Nanobody design against a bacterial SPP1 family predicted phage head-tail adaptor

Target sequence: MIWRDVIDLITVTRTENDIGDTIEEETARQVFANKKSIRQSEFYQAMQTGLQPELMFEVRTSDYQGEKKLSYNNTTYSIIRTYTKNEEITELICSGLVGDG

Starting nanobody, numbered sequentially along the chain: QVQLQESGGGLVQAGGSLRLSCAASGTFSSINIMGWYRQAPGKEREFVAAIASMGLTNYADSVKGRFTISRDNAKNTVYLQMNSLKPEDTAVYYCAVSVQLAGSGGTSEYWGQGTQVTVSS

The two are predicted to dock like this:
């Protein structure tokens, strides 16, 4: 397995300051990734949920911490499903977030 | 059309150090990721370390803290400093790169021929 690319895994954290205001912070954590084709079974599951998968990324299982968004080539995607293929590889099934831009 | 030339392998006693180098040449727009992989006899090739053009590094757990990857973008060269070597580190070490091809050619991967590292007890 060779790592060919990077993505930013995005975490939104909500905290309160000393005066009670909610502060939303997005943090990006870059990880190595490989872009892969969407499997046919993912299209069938998308028909059931109404979410249309656009991209799939393989990442190291140890690098994935449950993030729900990622950025690739300046485009933000929603992580709509994950599949732990084995101890080393987790698949991230992604749908586009066109309106976030 | 990218060629990779590894160097720096050899025989070393346990606890010793080696520095591997790999220079990339040929036709490409940029090199996205440079990395090191290794294969011991009878085992599958495994990831050792990788570095992206902006400096992101990652290491296999078995080498973290002992190995350091770096790159010189001007020379298109990646280095692996291997310290505190153990007999378990004995393997053929391969340089591998992911490149952005010129024009609309997309990305491609290339492998070196490998360099033997042998760590004696």
């Amino acid at each position: 397995m060779i790592w060919r690319d990077v993505i930013d895994l995005i975490t939104v954290t909500r905290t309160e300051n000393d005066i009670g205001d909610t502060i939303e912070e997005e943090t990006a954590r870059q990880v190595f990734a490989n872009k892969k084709s969407i499997r046919q079974s993912e299209f069938y599951q998308a028909m059931q949920t109404g979410l249309q998968p656009e991209l799939m990324f393989e990442v190291r299982t140890s690098d994935y911490q449950g993030e729900k968004k990622l950025s690739y080539n300046n485009t933000t995607y929603s992580i709509i499903r994950t599949y732990t293929k084995n101890e080393e590889i987790t698949e991230l099934i992604c749908s586009g977030l066109v309106g976030d831009g | 059309q990218v060629q990779l030339q590894e160097s720096g392998g050899g025989l070393v006693q346990a606890g010793g150090s080696l520095r591997l180098s790999c220079a990339a040449s040929g036709t490409f727009s940029s090199i996205n990721i440079m990395g090191w992989y290794r294969q011991a006899p009878g085992k599958e090739r495994e990831f050792v370390a990788a570095i992206a053009s902006m400096g992101l590094t990652n290491y296999a757990d078995s080498v973290k803290g002992r190995f350091t990857i770096s790159r010189d973008n001007a020379k298109n060269t990646v280095y692996l400093q291997m310290n505190s070597l153990k007999p378990e580190d004995t393997a053929v070490y391969y340089c591998a790169v992911s490149v952005q091809l010129a024009g609309s050619g997309g990305t491609s991967e290339y492998w070196g021929q490998g360099t033997q590292v042998t760590v004696s007890s």

All structures and binding outcomes here are computational estimates, and none has been measured.

Q: Round 1 makes Asn58→Glu + Gly106→Asp in the starting nanobody, the first template. In CDR2, Asn58 lies against target Phe32 and hydrogen-bonds to target Arg60 and Asp63, while Gly106 in CDR3 has no lasting contact. What happens?

A: Predicted affinity increases, and the pair becomes part of the template. Glu58 stays against Phe32 and forms a salt bridge with Arg60, although it sits near the like charge of Asp63. Asp106 makes no lasting contact. Elsewhere, binder Thr107 gains hydrogen bonds to target Arg4, and binder Phe47 leaves Arg60. The salt bridge is a plausible cause, but the edits are not tested separately.

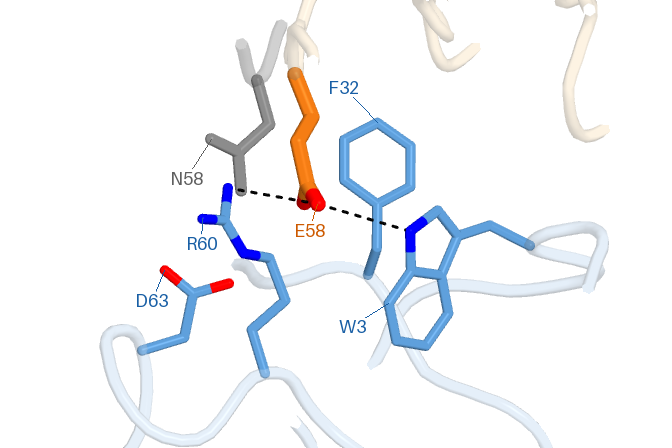
Asn58→Glu near target Trp3, Phe32, Arg60 and Asp63, with the old side chain in gray, the new one in orange and target residues in blue. In every panel, a dashed line is a polar contact in that particular model; only those that persist from model to model count as bonds in the text.

Q: Round 2 tries Tyr59→His in CDR2, where the tyrosine only grazes target Arg60. How does the design respond?

A: Predicted affinity is essentially unchanged, and the template keeps Tyr59. The histidine has no steady contact, which suggests that this side chain contributes little to the interface.

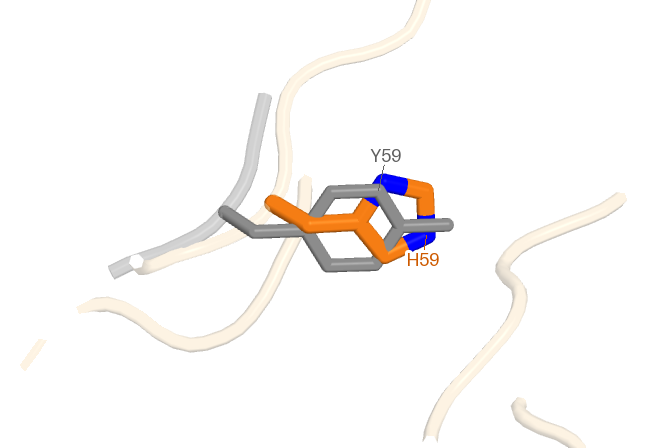
Tyr59→His, with no target residue near enough to draw.

Q: Ala52 in CDR2 rests against target Phe32. What comes of Ala52→Val in round 3?

A: Computed binding goes down sharply, so Ala52 stays. The variant cannot be placed on the target with confidence. Valine adds branched bulk close to the backbone, and there may be no room for it beside the phenylalanine ring.

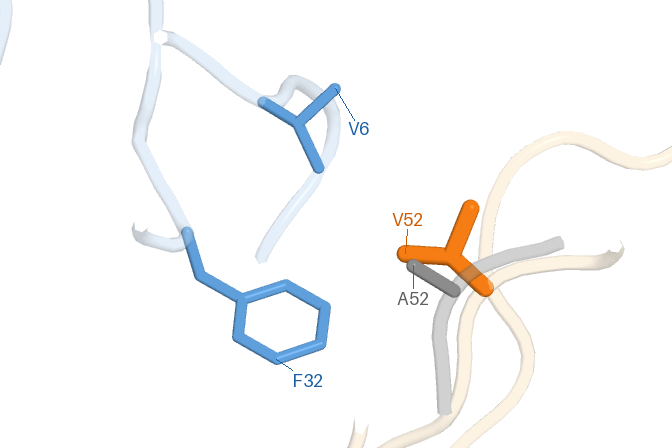
Ala52→Val with target Val6 and Phe32.

Q: Round 4 combines Met54→Tyr + Gly105→Ser. Met54 in CDR2 brushes target Gln30, and Gly105 in CDR3 brushes target Tyr72. How does the pair fare?

A: It is predicted to bind more weakly and is dropped. Tyr54 still only brushes Gln30, and Ser105 has no stable contact. These small differences do not explain the decline.

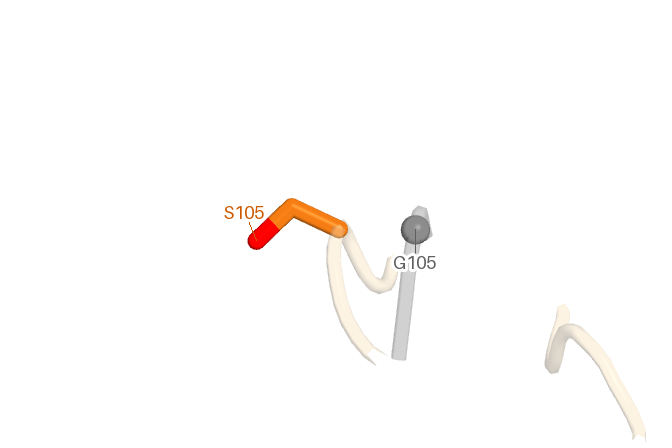
Gly105→Ser, with no target residue within drawing range.

Q: Glu58 lies on target Phe32 and pairs with target Arg60, while Ser98 in CDR3 contacts target Arg4 and hydrogen-bonds to its backbone. What does round 5, Glu58→Arg + Ser98→Gln, do?

A: Predicted affinity falls, and the template is retained. No reliable pose emerges. Arg58 would put a positive charge opposite Arg60, and glutamine may be too long to reproduce the serine's backbone bond. Either could be responsible.

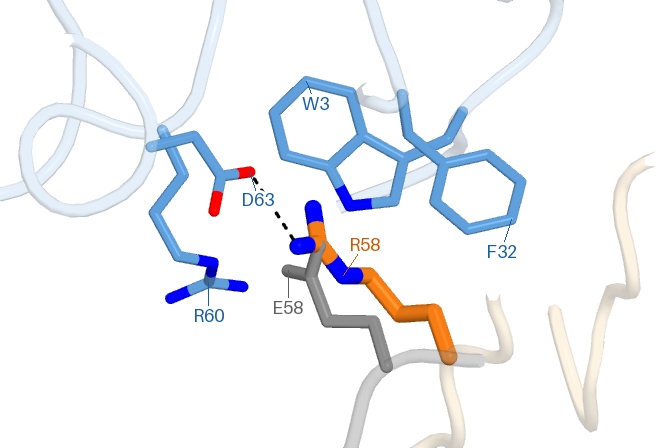
Glu58→Arg with target Trp3, Phe32, Arg60 and Asp63.

Q: Round 6 makes Glu58→Trp alone, replacing the residue that touches target Phe32 and bridges to target Arg60. What is the result?

A: Predicted affinity decreases, and Glu58 is kept. The model finds no convincing placement. Tryptophan could in principle stack with an aromatic ring or an arginine, but it is bulky and cannot form a salt bridge, so the loss of charge pairing is a likely factor.

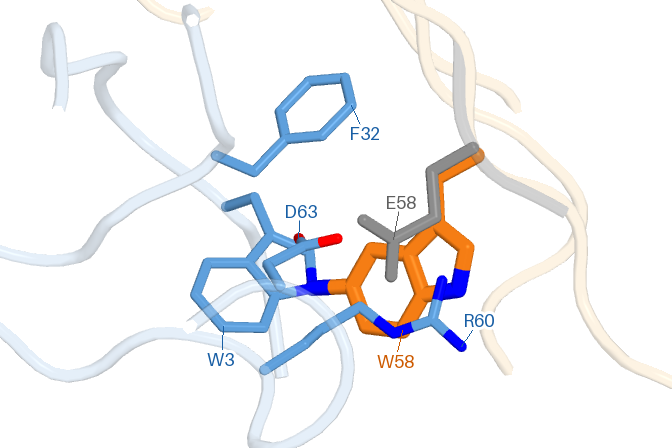
Glu58→Trp with target Trp3, Phe32, Arg60 and Asp63.

Q: In round 7 the edits are Ala52→Ser + Thr107→Ile. Ala52 touches target Phe32, and Thr107 in CDR3 hydrogen-bonds to target Arg4 through both backbone and side chain. Which way does the prediction move?

A: Computed binding goes down, and neither edit is kept. Ser52 still meets Phe32, but Ile107 only skims target Arg4, Asp5 and Tyr72. Isoleucine has no polar side-chain group to offer this polar patch, which may matter, though a hydroxyl beside Phe32 could also carry a cost.

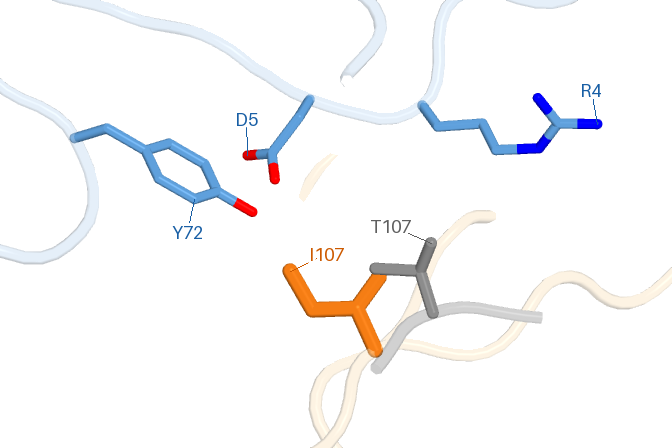
Thr107→Ile with target Arg4, Asp5 and Tyr72.

Q: Ile51 in CDR2 has slight contact with target Phe32, as does Ser108 in CDR3 with target Arg4. What follows from Ile51→Tyr + Ser108→Gly in round 8?

A: The variant is predicted to bind more weakly and is set aside. Neither new residue holds a contact. Binder Ile33 reaches target Val6, but binder Thr107 loses its bonds to Arg4 and binder Glu109 leaves target Ile2. The effect may be indirect, with glycine loosening CDR3 or tyrosine disturbing the base of CDR2.

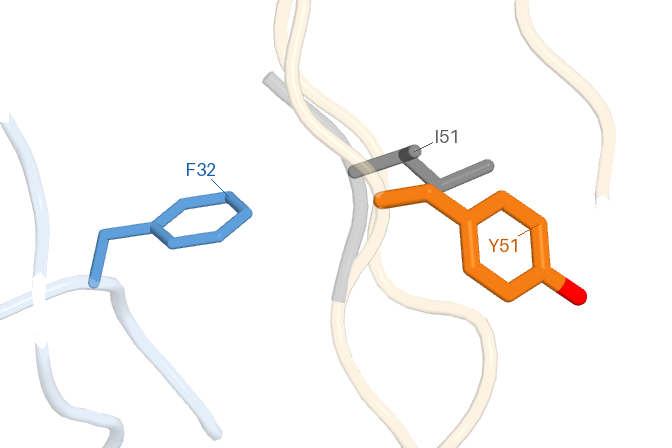
Ile51→Tyr with target Phe32.

Q: Round 9 tests Ser30→Arg + Val99→Ala, in CDR1 and CDR3 respectively. Neither old residue touches the target consistently. What is the effect?

A: Predicted affinity rises, and this design becomes the template. Arg30 lies against target Asn73 and hydrogen-bonds to it, while Ala99 has no steady contact. The pose shifts: binder Ile33 gains target Met1 and Val6, and binder Tyr37 trades packing on target Ile2 for a bond to its backbone. Binder Phe47 leaves target Trp3, and Glu58 loses packing on Arg60 but keeps the salt bridge. Arginine's reach probably helps, though the smaller residue at 99 may also allow the repositioning.

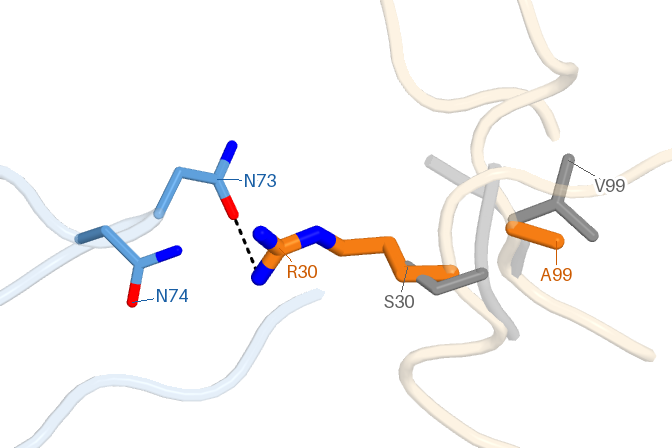
Ser30→Arg + Val99→Ala with target Asn73 and Asn74, the old binder overlaid on the new pose.

Q: Glu58 now hydrogen-bonds to target Trp3, besides touching target Phe32 and pairing with target Arg60. How does Glu58→Val perform in round 10?

A: Predicted affinity falls steeply, and the glutamate remains. Val58 sits against Phe32 and Arg60 but supplies neither the hydrogen bond nor the salt bridge. Binder Ile33 and Tyr37 also lose target Met1. Together with the arginine and tryptophan variants, this suggests that the site needs a negative charge more than nonpolar contact.

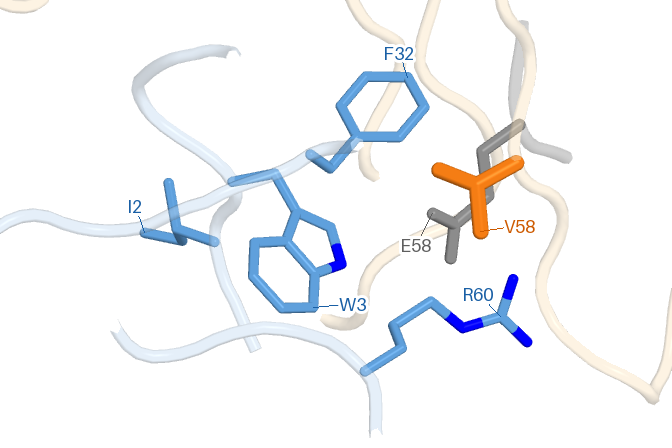
Glu58→Val with target Ile2, Trp3, Phe32 and Arg60.

Q: Round 11 introduces Asn32→Tyr + Ser108→Trp. The binder's Asn32, in CDR1, grazes target Arg4 and Asp5, and Ser108 grazes Arg4. Where does that leave the design?

A: It is predicted to bind far more weakly, so the template stands. There is no trustworthy pose to inspect. Large rings may crowd the region around Arg4, but the effect cannot be assigned to either edit.

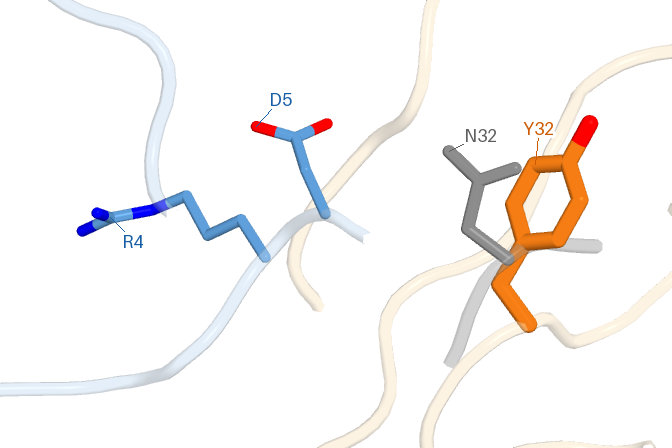
Asn32→Tyr with target Arg4 and Asp5.

Q: Ala96, at the base of CDR3, sits against target Met1. What does Ala96→Ile bring in round 12?

A: Predicted affinity decreases greatly, and the edit is discarded. Ile96 touches target Ile2 instead. Binder Ile33 and Tyr37 both lose Met1, and Ile33 loses target Val6, although binder Asn32 gains contacts with target Arg4 and Asp5. The larger side chain probably takes space that the target's N-terminal methionine occupies beside alanine.

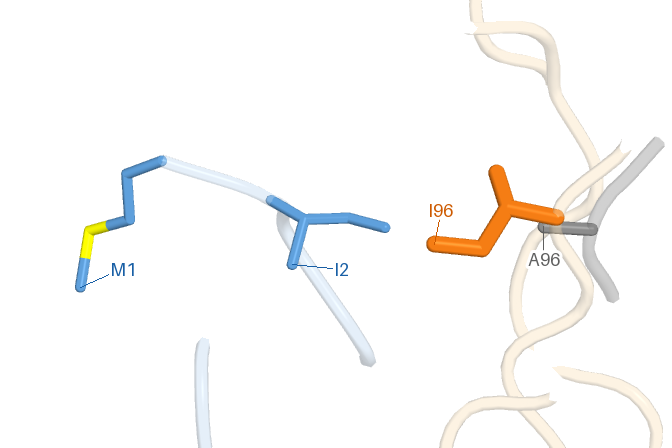
Ala96→Ile with target Met1 and Ile2.

Q: Round 13 pairs Val97→Ile + Ser98→Val in CDR3. Val97 lightly touches target Met1, while Ser98 lies against Met1 and target Arg4 and bonds to the Arg4 backbone. What happens?

A: Computed binding drops a long way, and the template is unchanged. Ile97 has no lasting contact, and Val98 still touches Arg4 but without the hydrogen bond. The binder shifts, breaking the bond from its Arg30 to target Asn73 and drawing its Ile33 off target Met1 and Trp3. Losing the serine hydroxyl is a likely cause, though this round does not isolate it.

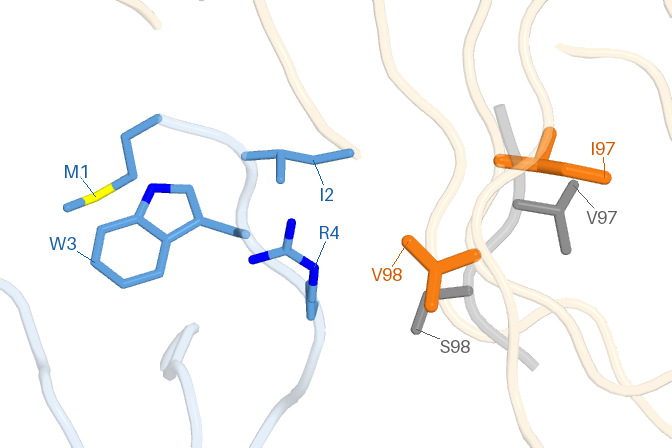
Val97→Ile + Ser98→Val with target Met1, Ile2, Trp3 and Arg4.

Q: Val97 and Ser108 make only glancing contact with target Met1 and Arg4, respectively. How does round 14, Val97→Thr + Ser108→Thr, turn out?

A: Predicted affinity falls sharply, and both edits are left behind. Thr97 grazes target Ile2, and Thr108 has no steady contact. The pose moves: binder Arg30 loses its bond to target Asn73, binder Ile33 leaves target Met1 and Val6, and binder Glu58 nears the like charge of target Asp63. The edited residues' own contacts do not account for this, though a change in CDR3 shape might.

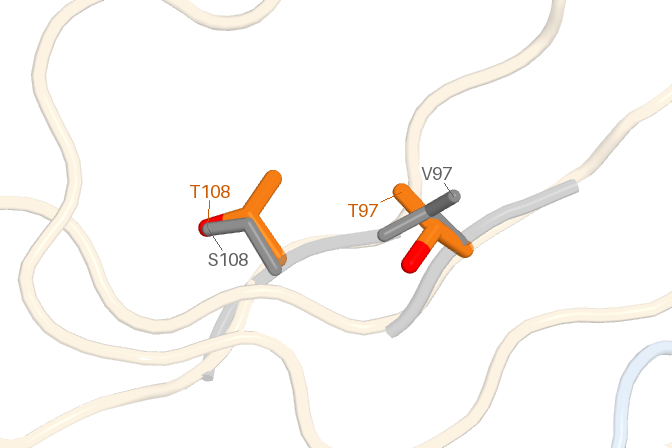
Val97→Thr + Ser108→Thr, the old binder overlaid on the new pose, with no target residue close enough to show.

Q: In the current template, Met54 rests on target Gln30. What is the outcome of Met54→Lys in round 15?

A: The design is predicted to bind more tightly and takes over as the template. Lys54 stays against Gln30, bonds to it through the backbone and forms a salt bridge with target Asp8. Neighbouring binder Ser53 also gains a hydrogen bond to Gln30. Lysine seems to suit the site because its long chain preserves methionine's packing while adding a positive tip, which tyrosine lacked.

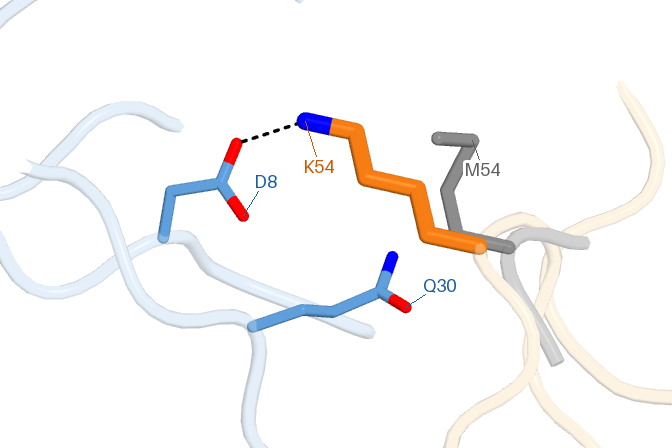
Met54→Lys with target Asp8 and Gln30.

Q: Round 16 applies Asn32→Gln + Val97→Phe. Asn32 now lies against target Val6, and Val97 just reaches target Met1. How do they fare?

A: Computed binding holds about level, and the template stays as it is. Gln32 only brushes Val6, and Phe97 still only brushes Met1. Unless the edits offset each other, position 97 tolerates a large ring, so size there is an unlikely explanation for the declines in rounds 13 and 14.

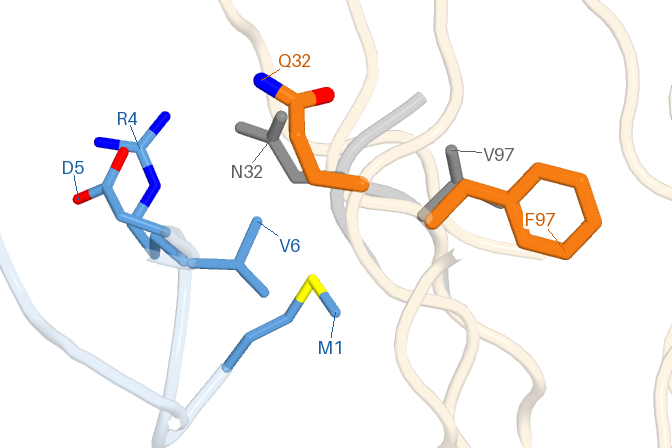
Asn32→Gln + Val97→Phe with target Met1, Arg4, Asp5 and Val6.

Q: Thr107 hydrogen-bonds through its backbone to target Arg4. What does Thr107→Asn do in round 17?

A: Predicted affinity barely moves, and Thr107 is retained. Asn107 bonds to target Asp5 instead, while binder Glu109 loses its packing on Arg4. One polar contact appears to substitute for another, something isoleucine could not offer.

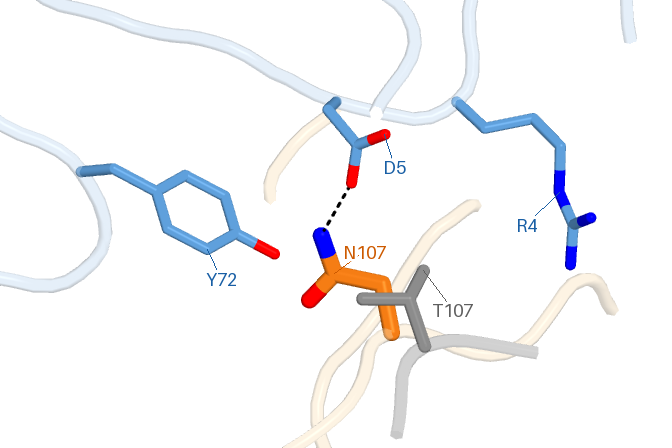
Thr107→Asn with target Arg4, Asp5 and Tyr72.

Q: Which design is best overall?

A: The template from round 15, carrying Ser30→Arg + Met54→Lys + Asn58→Glu + Val99→Ala + Gly106→Asp. It is predicted to bind far more tightly than the starting nanobody, with moderate confidence in the modelled interface.

Final sequence: QVQLQESGGGLVQAGGSLRLSCAASGTFSRINIMGWYRQAPGKEREFVAAIASKGLTEYADSVKGRFTISRDNAKNTVYLQMNSLKPEDTAVYYCAVSAQLAGSGDTSEYWGQGTQVTVSS

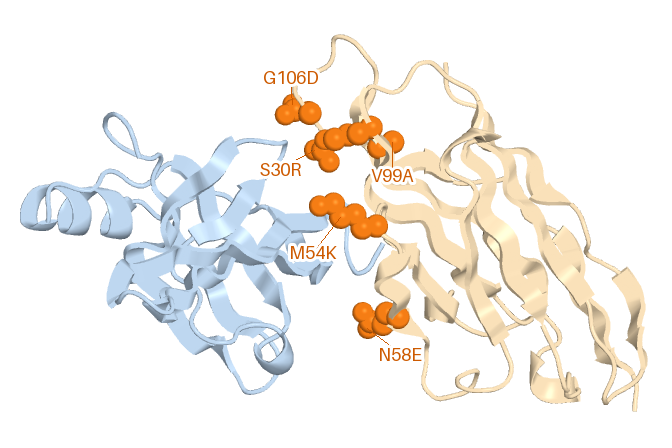
The whole final complex, with the target in pale blue, the binder in pale orange and side chains that differ from the start as orange spheres.

Q: What does this target want from a binder?

A: The predictions favor a close fit to the target's N-terminal stretch, Met1 to Val6, and to its Phe32. Binder Ile33 spans both. Framework Tyr37, Phe47 and Trp111 help enclose target Met1 and Ile2, while binder Ala50, Ala52 and Leu56 surround Phe32. Binder positions 52 and 96 appear to need small side chains. Target Arg4 is met by polar groups: the Ser98 hydroxyl, the Thr107 backbone and the Glu109 carboxylate.

Around this core, the predictions favor complementary charges, with binder Glu58 facing target Arg60 and Trp3, and binder Lys54 facing target Asp8. Binder Arg30 adds a long polar reach to target Asn73, though its contribution is not separated from that of Ala99.

They argue against branched bulk at binder positions 52 and 96 and against removing the negative charge at 58. Replacing Ser98 or Ser108, or making position 107 nonpolar, also calls for caution, although that evidence comes only from paired edits.